# Redesigning a minibinder against an alpha-crystallin B chain-like protein

Target sequence: MKLDKDKFSVLLDVKHFSPEELNVKVVGDYIEVHAKHEERPDEHGYISREFHRRYMVPKGIDPAALTSALSPEGVLSITAPTKAPQVERSIPISRQEKPAVTGK

Starting binder, 94 residues: QSYYGYLKLKAKKLKKGYYRLTIILESEDENGVTNWAKFTFRYKKKSKKAKKFLKKLAELLSDAYGVKPIKKIDLDNPDKNKKIAKKERKKYLQ

In silico complex, binder last:
């Protein structure tokens, strides 16, 4: 888990898991990572792996800005900017029409 | 932030000379158990593959939790593994 000037990031080695065996979600102020693969052959026998990791989202990080990516090397990265971009936009003023009375 | 961690080892006899070793690594934050990893390894008793896995497992536990490598995991006597796990648990605490 890293918190730099520009971004918050979490890096996990998940080389034993395919993307469909990973689940990343935000629950309240926490990032939860769950990984599980069923029993499969390995050079030493038959192995299954499962883990659950939980990371607190620091204050100042918008949980809605979190994104995740899986690298070809098997590294799961979960990142967000540490400062929300300053976005200036005009909010349209809509003219509400009176509700139409349905013909009955 | 303080963490408490522990290692649980369970071995169960299976049919046809197989055993199942379940390894659970848990760390507790101030709110309880929040991080865990579970490895389940099915193996045939006293095979070369099982011995090689146990050596690799000691390395993985040393790396993952900063504990000394478990010198020997006894696949035939699971209660010895529980004793080893209790010893390694203390080194995970900060």
């Amino acid at each position: 888990m890293k918190l730099d000037k520009d971004k918050f990031s979490v890096l996990l080695d998940v080389k034993h898991f395919s993307p469909e065996e990973l689940n990343v979600k935000v629950v309240g102020d926490y990032i939860e990572v769950h990984a599980k693969h069923e029993e499969r052959p390995d050079e030493h026998g038959y192995i299954s792996r499962e883990f659950h990791r939980r990371y607190m989202v620091p204050k100042g990080i918008d949980p809605a800005a979190l994104t995740s990516a899986l690298s070809p090397e098997g590294v799961l990265s979960i990142t967000a900017p540490t400062k929300a971009p300053q976005v200036e936009r005009s909010i349209p003023i809509s003219r509400q029409e009176k509700p139409a009375v349905t013909g009955k | 932030q303080s963490y408490y961690g522990y290692l649980k080892l369970k071995a169960k006899k299976l049919k046809k000379g197989y055993y199942r070793l379940t390894i659970i690594l848990e760390s507790e934050d101030e709110n309880g158990v929040t991080n865990w990893a579970k490895f389940t390894f099915r193996y045939k008793k006293k095979s070369k593959k099982a011995k090689k896995f146990l050596k690799k497992l000691a390395e993985l536990l040393s790396d993952a939790y900063g504990v000394k490598p478990i010198k020997k995991i006894d696949l035939d006597n699971p209660d010895k593994n529980k004793k080893i796990a209790k010893k390694e648990r203390k080194k995970y605490l900060q």

The site on the alpha-crystallin B chain-like target centred on a strand running from Tyr46 to Arg54 and the loop just before it. The binder's third strand lay alongside, its Trp36, Lys38, Thr40 and Arg42 forming backbone hydrogen bonds with target His52, Glu50, Ser48 and Tyr46, respectively. All structures and binding effects described here were computed, not measured.

Each candidate was built on the running best, initially the starting design. Every change was in the binder.

## Arg42→Met

Binder Arg42, which lay against target Tyr46 and formed a salt bridge with target Glu39, was changed to methionine. The predicted outcome for binding was a decline. Methionine only grazed those residues, and both the salt bridge and the backbone bond disappeared. A neutral side chain probably held this end of the strand less securely.

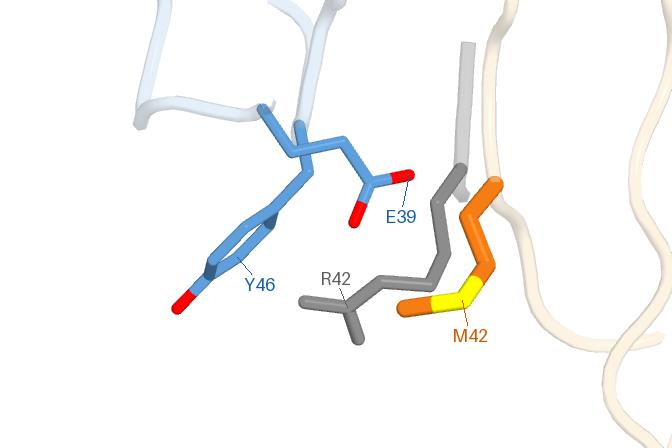
Arg42→Met, with the old side chain in gray, the new one in orange, and target Glu39 and Tyr46 in blue. Only one of the repeated predictions is pictured each time, with dashes for its possible hydrogen bonds; the text follows the consensus of the predictions, so the two can differ.

## Lys38→Gly/Phe39→Leu/Phe41→Trp/Phe53→Ala

On the third strand, Lys38 paired with target Glu50, Phe39 touched target Arg49, and Phe41 met target His44, Gly45 and Ile47. Phe53, in the first helix, also reached that histidine. When the binder carried all four changes, its predicted affinity fell.

The contacts survived, while Leu39 added one with target Ile47 and Trp41 hydrogen-bonded to the backbone of target His44. They did not explain the decline, although glycine may have loosened the strand.

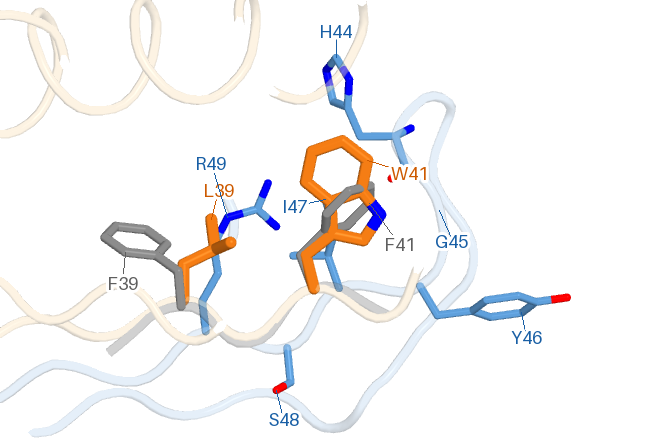
Phe41→Trp/Phe39→Leu beside the target segment from His44 to Arg49.

## Ala37→Gln/Leu75→Ile

Ala37, on the third strand, scarcely reached target Glu50 and Phe51, and the loop residue Leu75 had no lasting target contact. Introduced together, the changes were a predicted improvement, and the candidate became the running best.

Gln37 rested against target Phe51, whereas Ile75 still made no persistent contact. Glutamine's longer reach was a plausible cause, but neither change was tried alone.

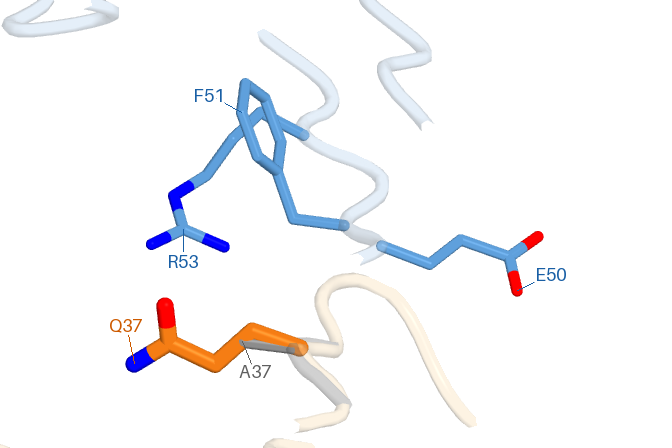
Ala37→Gln with target Glu50, Phe51 and Arg53.

## Phe39→Ala/Arg42→Met

Phe39 lay against target Arg49, and Arg42 engaged target Glu39 and Tyr46. With alanine and methionine in their places, modelled binding got much worse. The binder could not be placed reliably on the target. Losing the ring may have compounded the cost seen earlier for methionine alone.

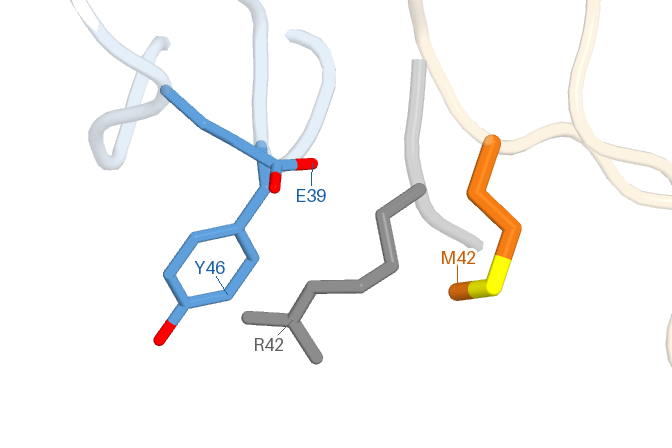
Arg42→Met with target Glu39 and Tyr46.

## Phe41→Ile/Arg42→Gln

Phe41, now touching only target Ile47, was changed to isoleucine, and Arg42, the partner of target Glu39, to glutamine. The computed outcome was a steep decline in binding.

Ile41 kept its predecessor's contact, and Gln42 still paired with target Tyr46 but made no salt bridge. Binder Arg20 took up target Glu39, apparently an inadequate substitute, while binder Tyr18 left target Tyr46. Either change could have contributed.

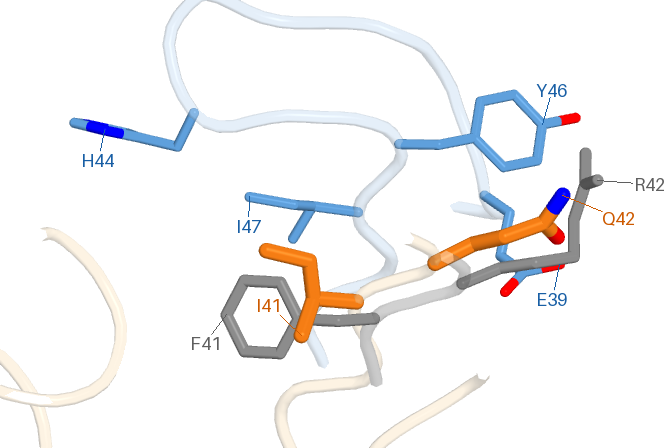
Arg42→Gln/Phe41→Ile with target Glu39, His44, Tyr46 and Ile47.

## Phe39→Asn/Phe41→Glu/Lys49→Arg/Phe53→Thr

Phe39 and Phe41 touched target Arg49 and Ile47, respectively. From the first helix, Phe53 rested on target His44 and Lys49 brushed it. With these four changes, predicted affinity fell sharply.

Binder Arg49 settled against target His44 and Glu41 still met target Ile47, but Asn39 made only glancing contacts and Thr53 none that lasted. Replacing three aromatic rings with polar groups probably weakened packing at the interface, and perhaps within the binder.

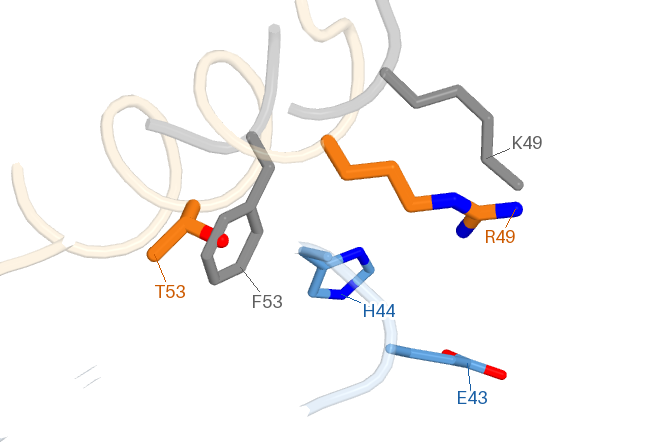
Lys49→Arg/Phe53→Thr near target Glu43 and His44.

## Asn35→Asp/Arg42→Ser

Asn35 touched target Arg53 and hydrogen-bonded to the backbone of target Arg54. At the strand's other end, Arg42 bridged to target Glu39. This pair of changes was a setback for predicted binding.

Asp35 preserved the asparagine's contacts, and binder Gln37 gained a hydrogen bond to target Arg53. Ser42 offered target Glu39 a hydrogen bond in place of the salt bridge, possibly a poor exchange, and binder Tyr18 again lost target Tyr46.

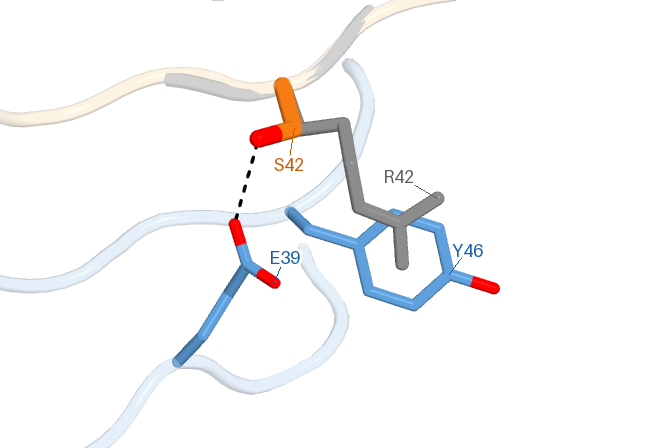
Arg42→Ser with target Glu39 and Tyr46.

## Asn35→Glu/Gln37→Asp/Arg42→Leu/Tyr65→Gln

Asn35 engaged target Arg53 and Arg54, Gln37 touched target Phe51, and Arg42 held target Glu39. Tyr65, in a loop, had no regular target partner. When all four were changed, modelled binding got worse.

Asp37 formed a salt bridge with target Arg53 but left target Phe51, and Glu35 lacked the bond to target Arg54. Leu42 ceded target Glu39 to binder Arg20, and a salt bridge between binder Lys38 and target Glu50 broke. The losses seemingly outweighed the new charge pairs.

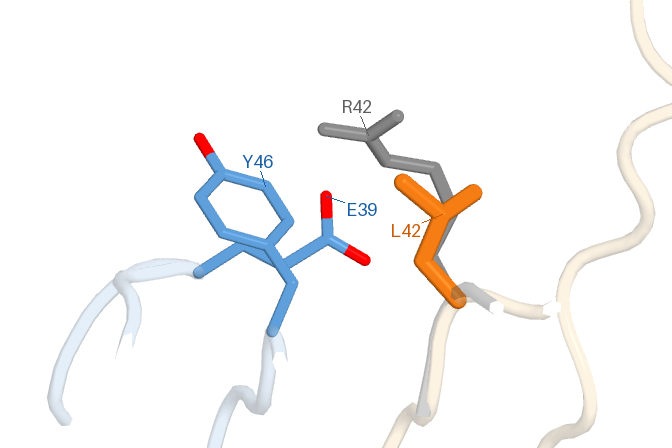
Arg42→Leu with target Glu39 and Tyr46.

## Tyr18→Phe/Asn35→Gly/Trp36→Met/Phe41→Asp

Tyr18, on the second strand, touched target Tyr46. Asn35 engaged target Arg53 and Arg54, Trp36 covered target Glu50 through His52, and Phe41 met target Ile47. All four were changed, and the predicted outcome was a large decline.

No dependable bound arrangement emerged. Removing two large rings and adding a flexible glycine may have undermined the pairing strand.

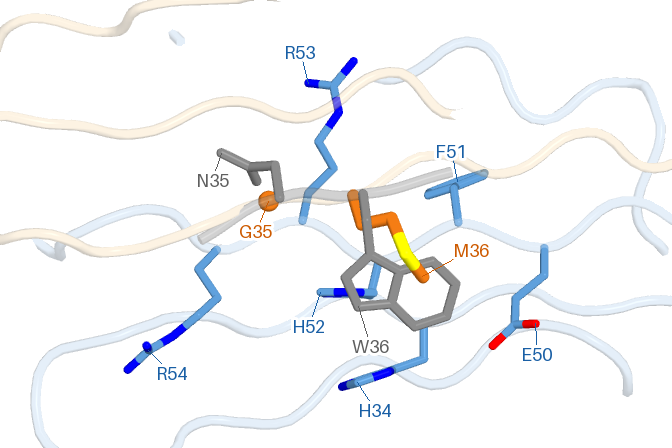
Trp36→Met/Asn35→Gly with target His34 and Glu50 through Arg54.

## Tyr18→Phe/Lys38→Val/Phe41→Tyr/Lys45→Pro

Tyr18 and Phe41 touched target Tyr46 and Ile47, respectively, and Lys38 held target Glu50 by both backbone and charge. Lys45, in a loop, made no lasting target contact. Once the binder carried these changes, its predicted affinity rose, and all four were carried forward.

Phe18 left the target, Val38 kept only the backbone bond, Tyr41 stayed on target Ile47, and Pro45 found no partner. The binder shifted, separating its Phe53 from target His44. Binder Asn35 gained a hydrogen bond to target Arg53, while binder Asp76 formed a salt bridge with that arginine and a hydrogen bond with target Tyr55. The repositioning may have supplied the gain, which this candidate could not assign to any one change.

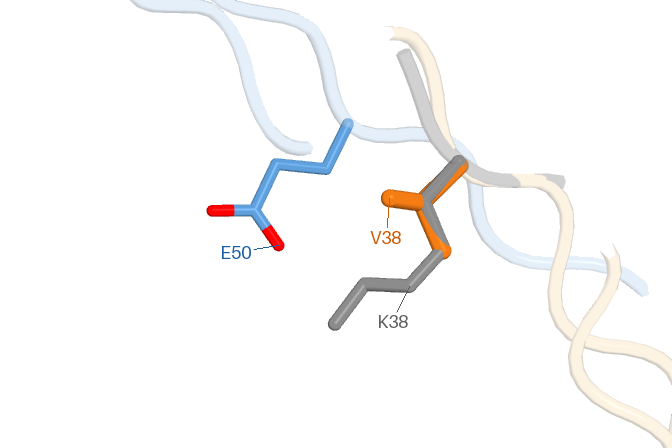
Lys38→Val opposite target Glu50.

## Arg42→Lys/Arg89→Phe

Arg42 bridged to target Glu39, while Arg89, in the second helix, bridged to target Asp42 and touched target His44. Introduced into the running best, these changes were a predicted setback.

Lys42 reproduced the arginine's contacts, but Phe89 made no stable contact. The missing bridge to target Asp42 was a likely cost, although lysine could not be cleared.

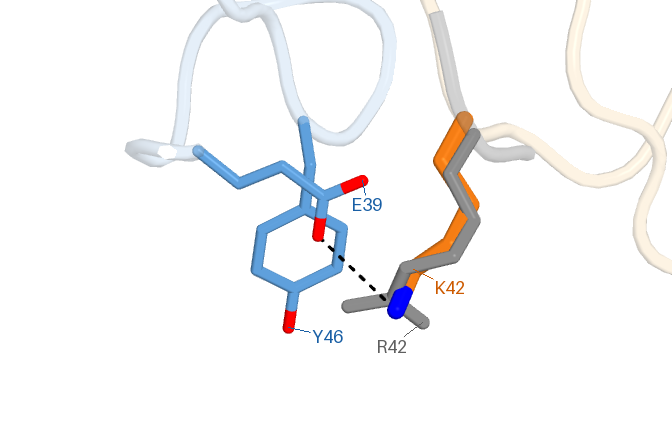
Arg42→Lys with target Glu39 and Tyr46.

## Asp29→Tyr/Lys86→Pro

Asp29, on the second strand, formed a salt bridge with target Arg53, and Lys86, in the second helix, formed one with target Glu43. With tyrosine and proline substituted, computed binding got far worse.

Both bridges vanished and the binder moved. Its Asp76 lost target Arg53 and Tyr55, and its Asp79 lost target Lys15. Besides removing a charge, proline may have distorted the helix.

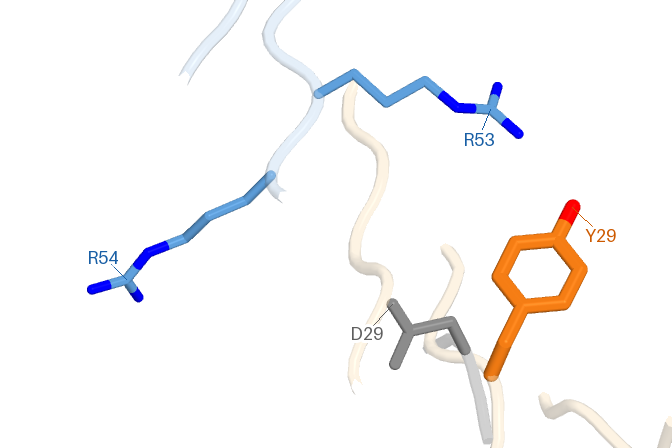
Asp29→Tyr near target Arg53 and Arg54.

## Asn35→Gln/Tyr43→Thr

Asn35, hydrogen-bonded to target Arg53 and Arg54, was lengthened to glutamine. Tyr43, which skimmed target His44 and Gly45 from the third strand, became threonine. The predicted outcome was a decline.

Gln35 lost both hydrogen bonds, while Thr43 gained one to the backbone of target His44. The binder shifted, adding contacts with that target loop but losing those of its Asp76 with target Arg53 and Tyr55. Glutamine may have been too long for the original bonding geometry, though its effect was not isolated.

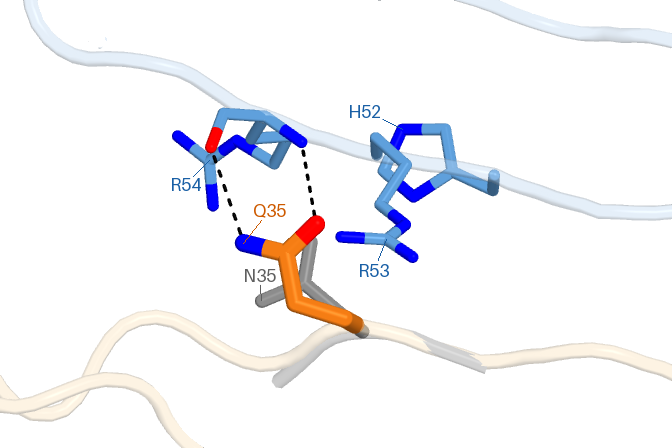
Asn35→Gln with target His52, Arg53 and Arg54.

## Tyr41→Leu

Tyr41 rested against target Ile47. When the binder carried leucine there, its expected affinity fell. Leu41 touched target Gly45 instead, and more distant contacts lapsed, including the salt bridge from binder Arg89 to target Asp42. The side chain at position 41 thus appeared to influence how the whole binder sat.

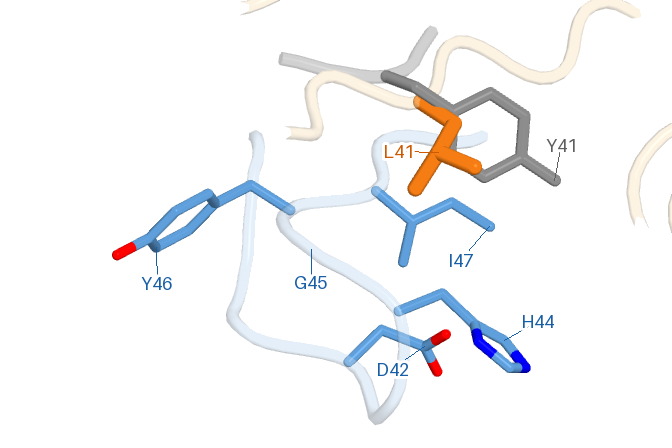
Tyr41→Leu with target Asp42 and His44 through Ile47.

## Arg42→Lys/Tyr43→Ile

Arg42 engaged target Glu39 and Tyr46, and Tyr43 lightly touched target His44 and Gly45. Together, their replacements were a setback for modelled binding.

Lys42 kept the packing and backbone bond but this time formed no salt bridge. Ile43 merely brushed target His44, and binder Asp76 lost its bridge to target Arg53. Lysine seemed a less reliable partner for target Glu39 than arginine, with its longer reach and broader charged group, although isoleucine may have shared the blame.

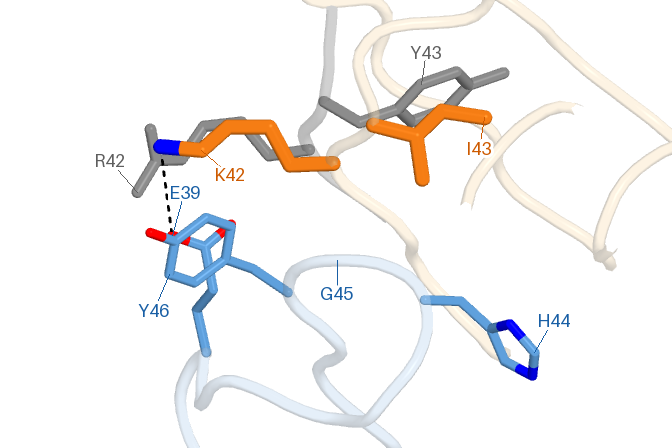
Arg42→Lys/Tyr43→Ile with target Glu39, His44, Gly45 and Tyr46.

## Val38→Lys

Val38 met target Glu50 only through the backbone. With the original lysine restored, predicted binding got better, and this candidate became the running best.

Lys38 made the same backbone bond without recovering its salt bridge, while binder Lys46 gained contact with target His44. The local contacts did not explain the improvement, though a positive charge near the glutamate may have helped.

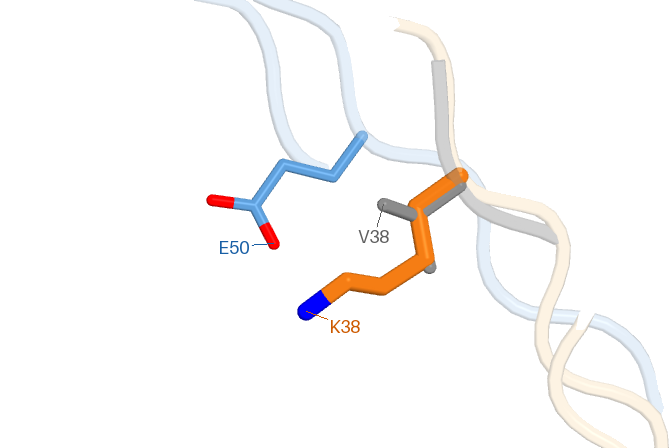
Val38→Lys opposite target Glu50.

## Tyr41→Phe

Tyr41, still against target Ile47, was returned to phenylalanine, removing only a hydroxyl group. The computed outcome for binding was a large decline.

The ring moved to target His44 and Gly45, and the binder shifted. Its Phe39 and Phe53 regained their early contacts, but its Asn35 lost the hydrogen bond to target Arg53, its Lys46 no longer lay against target His44, and its Pro78 left target Leu12. The hydroxyl apparently favored the better seating, although no hydrogen bond from it to the target accounted for this.

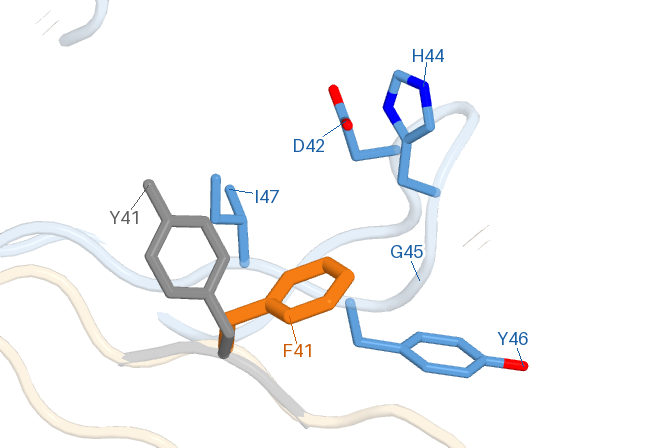
Tyr41→Phe with target Asp42 and His44 through Ile47.

## The resulting design

The overall best was the Val38→Lys candidate: QSYYGYLKLKAKKLKKGFYRLTIILESEDENGVTNWQKFTYRYKPKSKKAKKFLKKLAELLSDAYGVKPIKKIDIDNPDKNKKIAKKERKKYLQ

It differed from the start by Tyr18→Phe/Ala37→Gln/Phe41→Tyr/Lys45→Pro/Leu75→Ile and was predicted to bind far better, through a confidently modelled interface.

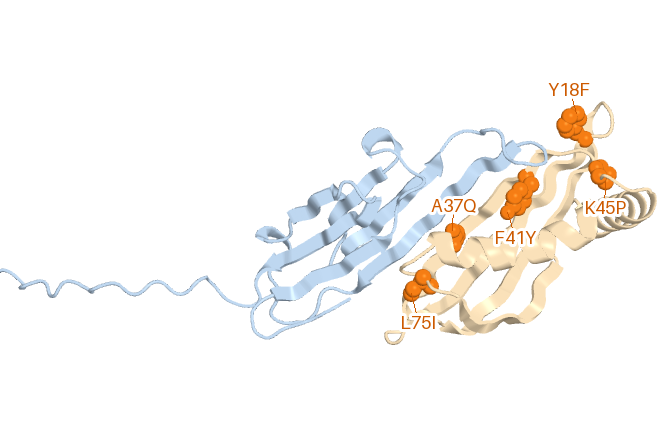
The whole final complex, with the target in pale blue, the binder in pale orange, and side chains that differ from the start as orange spheres.

## What the target wants from a binder

The predictions favored a binder strand paired with the target through the backbone at positions 36, 38, 40 and 42. The clearest side-chain preferences, each supported by a single change, were arginine at 42 beside target Glu39 and Tyr46, tyrosine at 41 against target Ile47, and lysine over valine at 38. Evidence from combined changes supported a short hydrogen-bonding asparagine at 35, a broad tryptophan ring at 36, and glutamine at 37 reaching target Phe51.

Around that strand, the models favored complementary charges: binder Asp29 and Asp76 at target Arg53, binder Asp79 at target Lys15, and binder Arg89 at target Asp42. They disfavored candidates that replaced Arg42, stripped aromatic rings from the pairing strand, or put glycine in that strand or proline at helical position 86. A new local contact was no assurance of better predicted binding, particularly when established contacts elsewhere were lost.